The target is an Smr domain-containing protein from Rhodospirillales.

Target sequence: MTPAKPAAPAPLAPGLASGIDQRTLIRLKRGQVRPETQIDLHRLTQPEAHAALAGFLTSAQRGGRRCVLVITGKGYGSEGAIGVLRRNVPRWLNESPNRERVLAFAYATPLDGGEGALYVLLRRIR

Starting minibinder, 71 residues: QYDYPLFRIGNKILFPFRRRGSSRPTWVAVELKDPDAAVRELERRYGRERLRRMSPEELYRAVSELAREER

All structures and effects on binding here are computational predictions, not measurements.

## Trial 1: F7R+L14K

F7R+L14K was predicted to impair binding severely relative to the starting design, the first baseline. Phe7, on the binder's first strand, had rested against Ala52, Gly55 and Phe56 of a target helix, while Leu14, on its second strand, only grazed target Ile39 and Ala52. The variant could not be placed on the target with confidence. Positive charges probably suited this nonpolar surface poorly, though the two swaps were not tested apart.

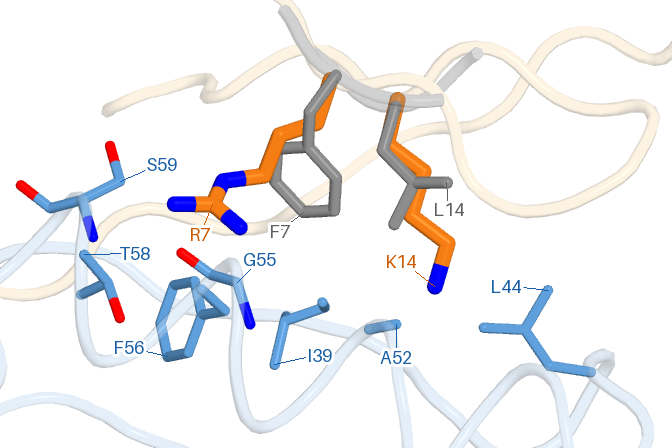
F7R+L14K laid onto the earlier design's pose, with old side chains in gray, new ones in orange, and target residues including Ile39, Ala52, Gly55 and Phe56 in blue. These views use one predicted model apiece and draw its polar contacts as dashes; some don't hold up in repeat predictions, and the text doesn't count them.

## Trial 2: R24V+P25L

For R24V+P25L, predicted affinity fell, and the baseline stood. From a binder loop, Arg24 had lain along target Pro35 through Gln38, hydrogen bonding to Gln38 and forming a salt bridge with target Asp112. Binder Pro25 opened the third strand, its backbone hydrogen bonded to target Thr37 and Gln38. No reliable complex emerged for the variant. Valine may have been too short to stand in for arginine, but losing proline's rigidity could also have mattered.

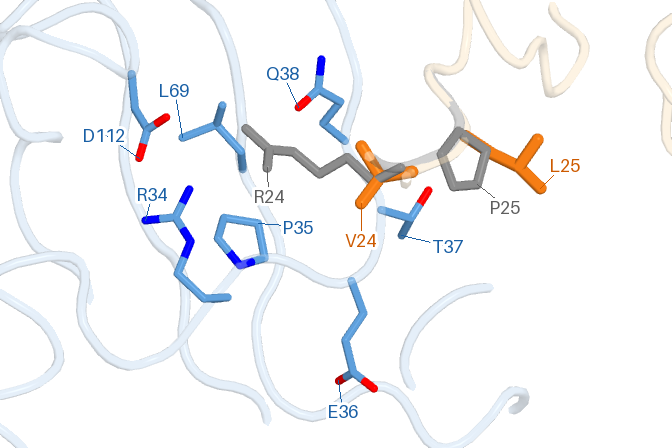
R24V+P25L beside target Arg34 through Gln38, Leu69 and Asp112.

## Trial 3: W27L

The computed verdict on W27L was that it strongly destabilized binding. On the binder's third strand, Trp27 had hydrogen bonded to target Thr37, paired its backbone with that of Gln38, and leaned on the target's Ile39, Phe56 and Ser59. With leucine, the binding mode became uncertain. The swap came alone, so it suggested that hydrophobicity was not enough here, and that the broad indole was needed to span the target's loop, strand and helix.

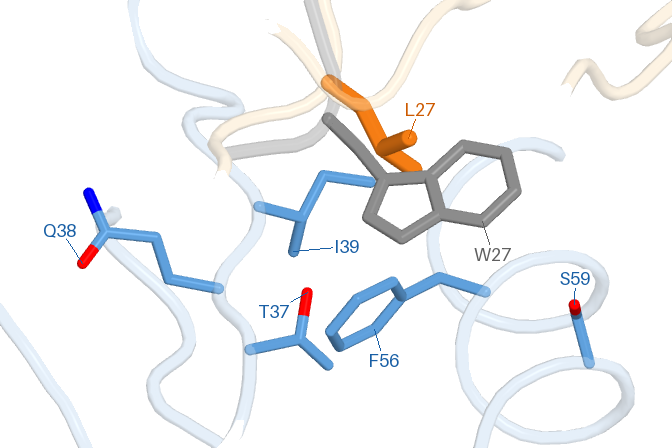
W27L among target Thr37, Gln38, Ile39, Phe56 and Ser59.

## Trial 4: K12S+R24P

K12S+R24P appeared highly detrimental to modelled binding. Lys12, on the binder's second strand, had touched target Leu44 and Glu48 and formed a salt bridge with the latter. Serine has neither the reach nor the charge for that job, and proline cannot reproduce the polar contacts of binder Arg24. Either loss might explain why the variant found no convincing position on the target.

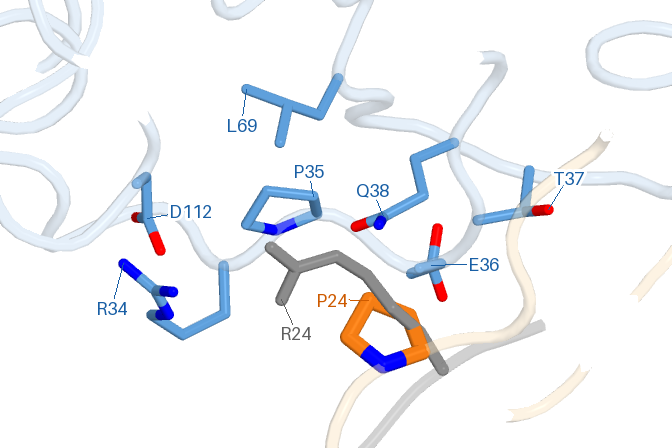
R24P near target Pro35 through Gln38 and Asp112.

## Trial 5: R24K

The expected effect of R24K on affinity was sharply detrimental. Lysine preserved the charge in the binder loop, yet the complex was no longer well defined. Charge alone therefore seemed insufficient. More likely, arginine's flat guanidinium group mattered for the way it lay against target Pro35 through Gln38 while offering a hydrogen bond.

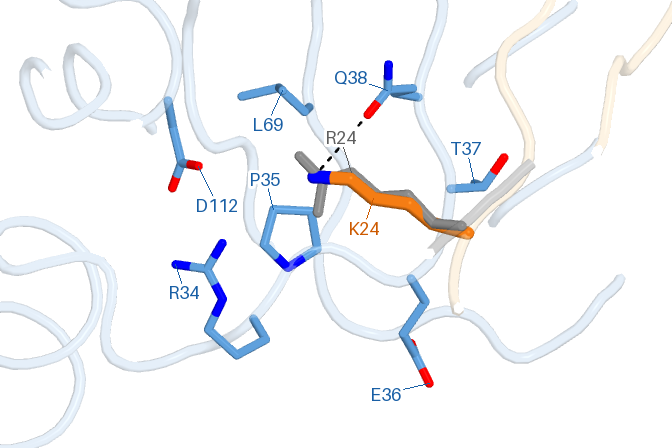
R24K alongside target Arg34 through Gln38 and Asp112.

## Trial 6: I9V+S22A

The effect of I9V+S22A on predicted binding was favorable, and this variant became the baseline. On the binder's first strand, Val9 met the same target helix residues as isoleucine had: Glu48, Ala51 and Ala52. Binder loop position 22 had no lasting contact before or after, while nearby Pro25 gained packing against target Thr37. The binder may have seated a little differently, but neither swap could be credited alone.

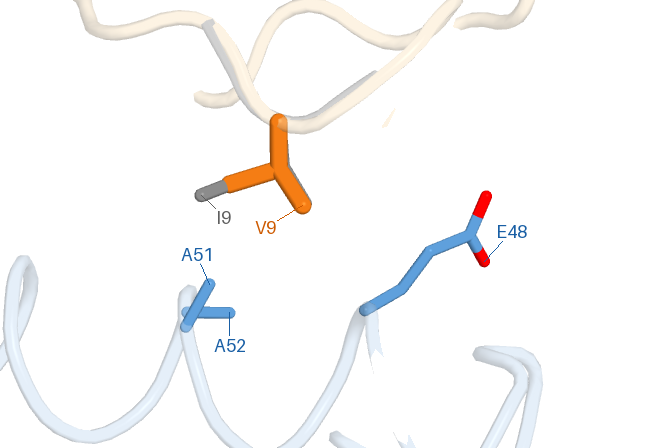
I9V facing target Glu48, Ala51 and Ala52.

## Trial 7: F7M+K12L+P25A+A29Y

F7M+K12L+P25A+A29Y greatly impaired computed binding and was not kept. Binder Met7 still reached target Gly55 but lost Ala52 and Phe56. Binder Leu12 traded the salt bridge for packing against target Leu44 and Glu48. On the binder's third strand, Ala25 kept the backbone hydrogen bonds but gave up packing against target Thr37, and Tyr29 made a new contact with target Leu44. The gains around Leu44 apparently could not offset the combined losses.

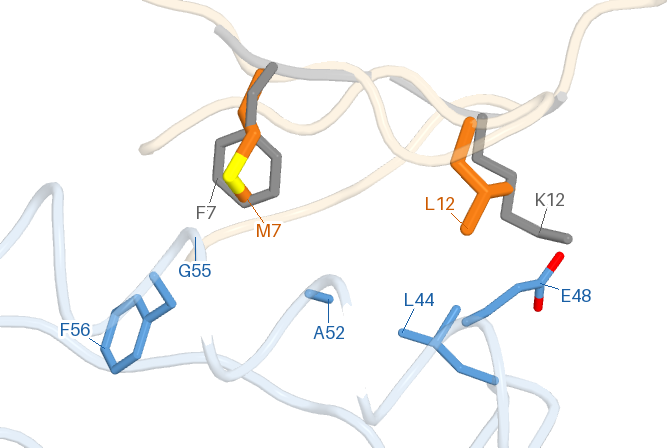
F7M+K12L with target Leu44, Glu48, Ala52, Gly55 and Phe56.

## Trial 8: R24A+T26V

For R24A+T26V, predicted affinity dropped far below the baseline. Binder Arg24 and Thr26, the latter on the third strand, had each touched and hydrogen bonded to target Gln38. Alanine removed most of one side chain, and valine replaced the other's hydroxyl with a methyl. The variant had no dependable placement, plausibly because Gln38 was deprived of these polar partners.

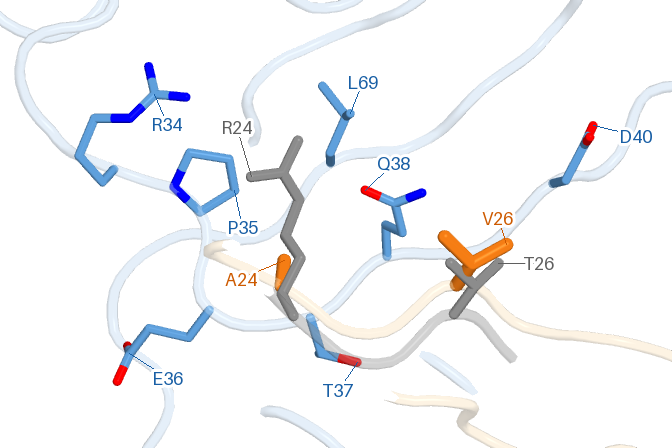
R24A+T26V laid onto the earlier design's pose, near target Arg34 through Gln38 and Asp40.

## Trial 9: R8K+L14F+R24W+E49D

R8K+L14F+R24W+E49D was computed to stabilize binding, and all four swaps entered the baseline. Binder Trp24 kept arginine's contacts along target Pro35 through Gln38, including the hydrogen bond to Gln38. It lost the salt bridge to target Asp112 but no longer put a positive charge near target Arg34. That fitted the idea that this position needed a large, flat group able to hydrogen bond, which valine, proline, lysine and alanine all lack.

Binder Phe14 settled against target Ile39 and Leu44, where leucine had hardly reached the surface. Elsewhere, the backbone of binder Tyr2 gained a hydrogen bond to target Arg62, and binder Trp27 added packing against target Thr37. Positions 8 and 49, on the binder's first strand and second helix, made no persistent contact. The new aromatics were thus the likelier contributors, though neither was isolated.

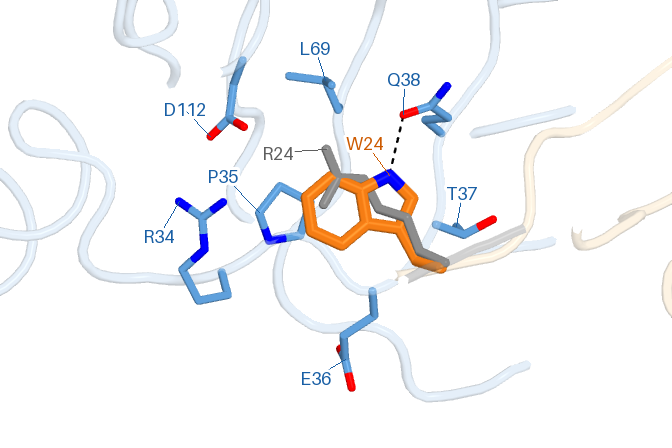
R24W next to target Arg34 through Gln38, Leu69 and Asp112.

## Trial 10: K12R

K12R appeared beneficial to predicted binding and was carried forward. In the baseline, binder Lys12 formed a salt bridge with Glu48 on the target helix, and Arg12 did the same. Arginine's longer reach and forked tip may have met the carboxylate with better geometry, although the contacts themselves showed no difference.

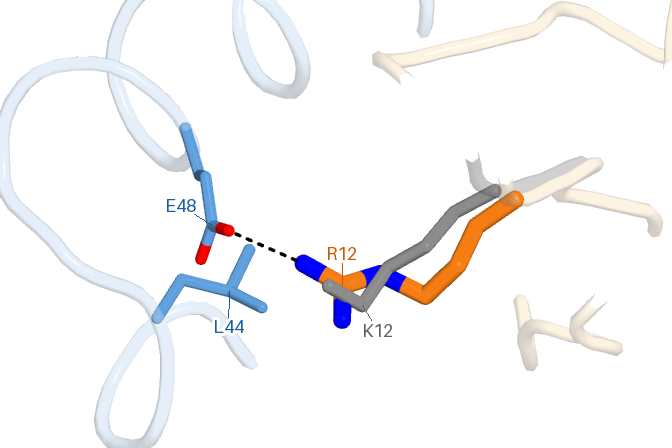
K12R with target Leu44 and Glu48.

## Trial 11: D3W+F7N

The expected effect of D3W+F7N on affinity was severely detrimental. Asp3, in a loop near the binder's N terminus, had formed a salt bridge with target Arg62, which tryptophan cannot do. Asparagine at binder position 7 offered a small polar amide where a ring had covered target Ala52, Gly55 and Phe56. The variant could not be positioned reliably, and either swap could have been responsible.

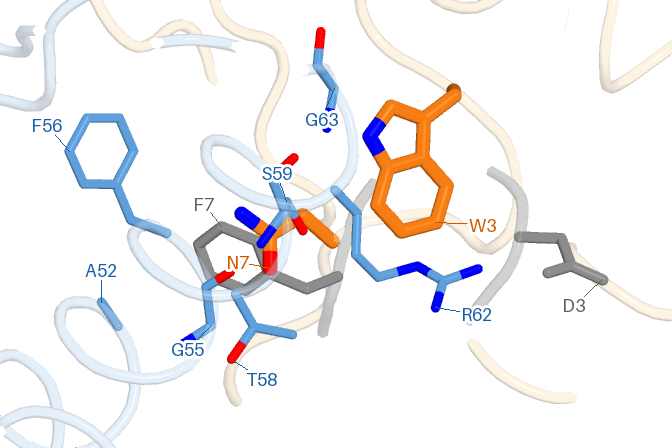
D3W+F7N laid onto the earlier design's pose, with target Ala52, Gly55, Phe56 and Arg62.

## Trial 12: I13L+R18L

The effect of I13L+R18L on modelled binding was favorable, so both swaps joined the baseline. Neither binder position 13, on the second strand, nor position 18, in the following loop, touched the target consistently before or after. The contacts did not explain the gain. An influence on the binder's own fold was possible, but only a guess.

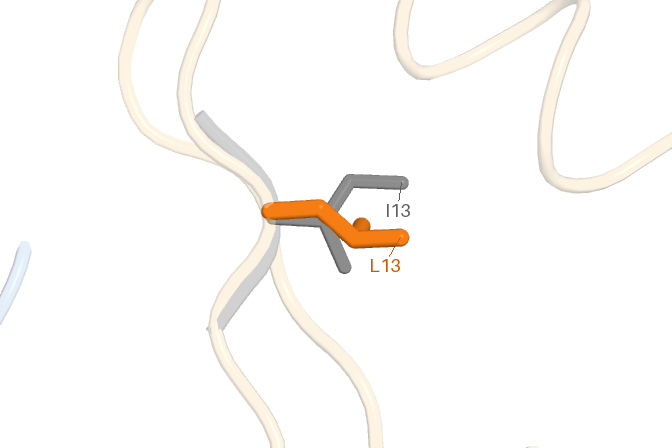
I13L, with no target residue close enough to be drawn.

## Trial 13: F7L+V9H

F7L+V9H was predicted to weaken binding greatly. Both swaps fell on the binder's first strand, where Phe7 had covered target Ala52, Gly55 and Phe56, and Val9 had fitted against target Glu48, Ala51 and Ala52. No trustworthy arrangement was found for the variant. Alanine and glycine leave a helix face shallow, so leucine may have covered it less well than a flat ring, and histidine may have been too bulky or polar.

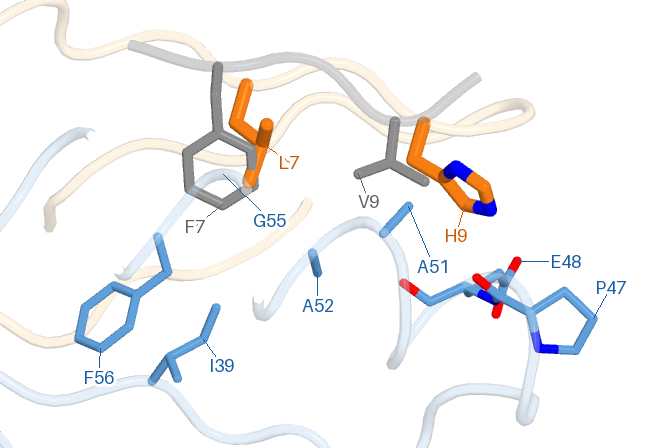
F7L+V9H opposite target Glu48, Ala51, Ala52, Gly55 and Phe56.

## Trial 14: T26S

For T26S, predicted affinity stayed about level, and the baseline kept threonine. On the binder's third strand, Ser26 retained both the hydrogen bond and the packing with target Gln38. Threonine's methyl therefore seemed dispensable, leaving the shared hydroxyl as the probable working part.

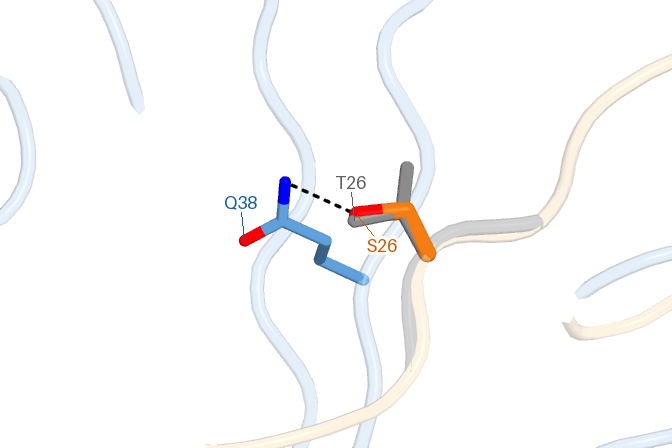
T26S beside target Gln38.

## Trial 15: E31G+P56D

The computed verdict on E31G+P56D was roughly neutral for binding, and the pair was not adopted. Binder position 31 lay on the third strand and position 56 in the third helix. Neither engaged the target steadily with its old or new residue, which may be why such substantial chemical changes mattered so little.

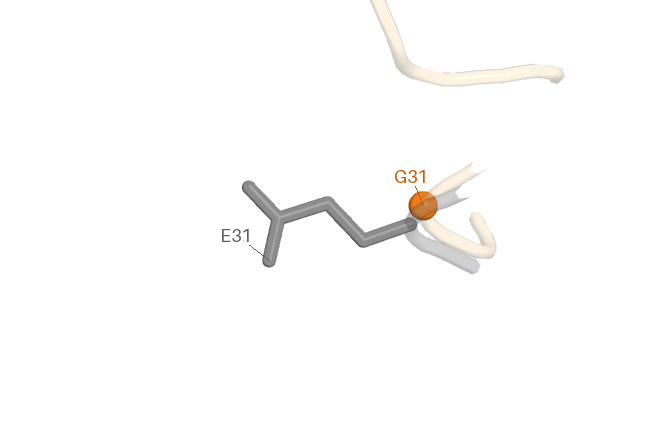
E31G, with no target residue near enough to appear.

## Trial 16: L6R

L6R appeared strongly detrimental to predicted binding. Binder Leu6, in the loop before the first strand, had only brushed target Ser59, and arginine did likewise, so the contacts left the drop unexplained. Leucine may instead have supported the binder's own structure next to Phe7.

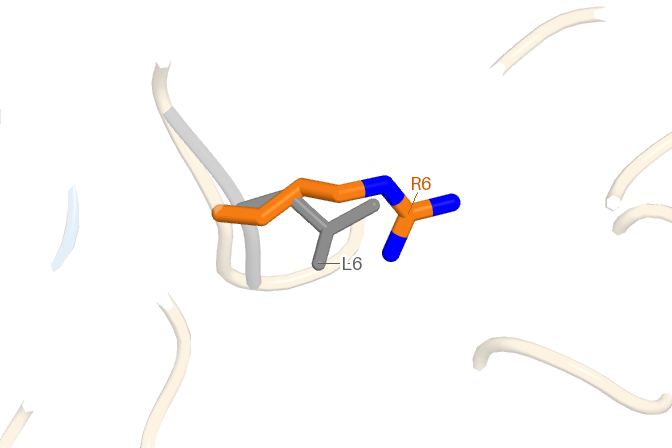
L6R, with no target residue within drawing range.

## Trial 17: L6A+F7W+P25L+T26E

The expected effect of L6A+F7W+P25L+T26E on affinity was a large loss, and the baseline held. The variant had no well-defined binding mode, and several causes were plausible. Tryptophan may have overfilled the site of binder Phe7 at target Ala52, Gly55 and Phe56. Glutamate removed the hydroxyl that binder Thr26 had offered target Gln38, and leucine replaced the proline that had rested on target Thr37. Binder position 6, despite scarcely reaching target Ser59, had already proved sensitive.

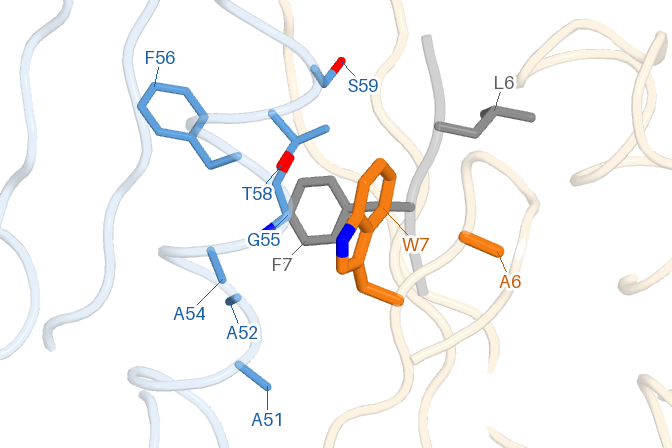
L6A+F7W near target Ala52, Gly55, Phe56 and Ser59.

## The resulting design and what the target favors

The best design came from trial 12 and carried R8K+I9V+K12R+I13L+L14F+R18L+S22A+R24W+E49D. It was predicted to bind far better than the starting design, through a confidently modelled interface.

Final sequence: QYDYPLFKVGNRLFFPFLRRGASWPTWVAVELKDPDAAVRELERRYGRDRLRRMSPEELYRAVSELAREER

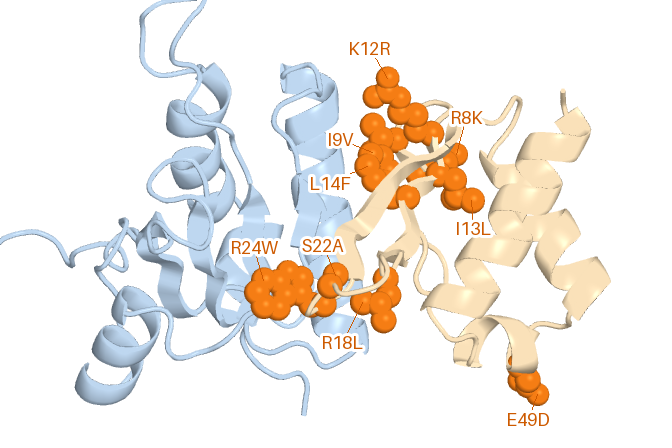
The whole final complex, with the target in pale blue, the binder in pale orange, and side chains that differ from the start as orange spheres.

The predictions favored a binder that covered the target helix while pairing its backbone with the target strand at Gln38. Against the helix, that meant phenylalanine at binder position 7 over target Ala52, Gly55 and Phe56, a compact hydrophobe such as valine at 9, and arginine at 12 to pair with target Glu48. Binder Phe14 added contact with target Ile39, though its benefit was never tested alone.

Along target Pro35 through Gln38, the predictions favored a large, flat, hydrogen-bonding side chain at binder position 24, either tryptophan or arginine. It was followed by proline at 25, a small hydroxyl residue at 26, and tryptophan at 27 to bridge across to the target helix.

The clearest swaps to avoid, because each sharply lowered predicted binding by itself, were W27L, R24K and L6R. Every variant that replaced binder Phe7 or Pro25, removed the positive charge at 12, or put a small residue at 24 also fared worse, though always alongside other swaps.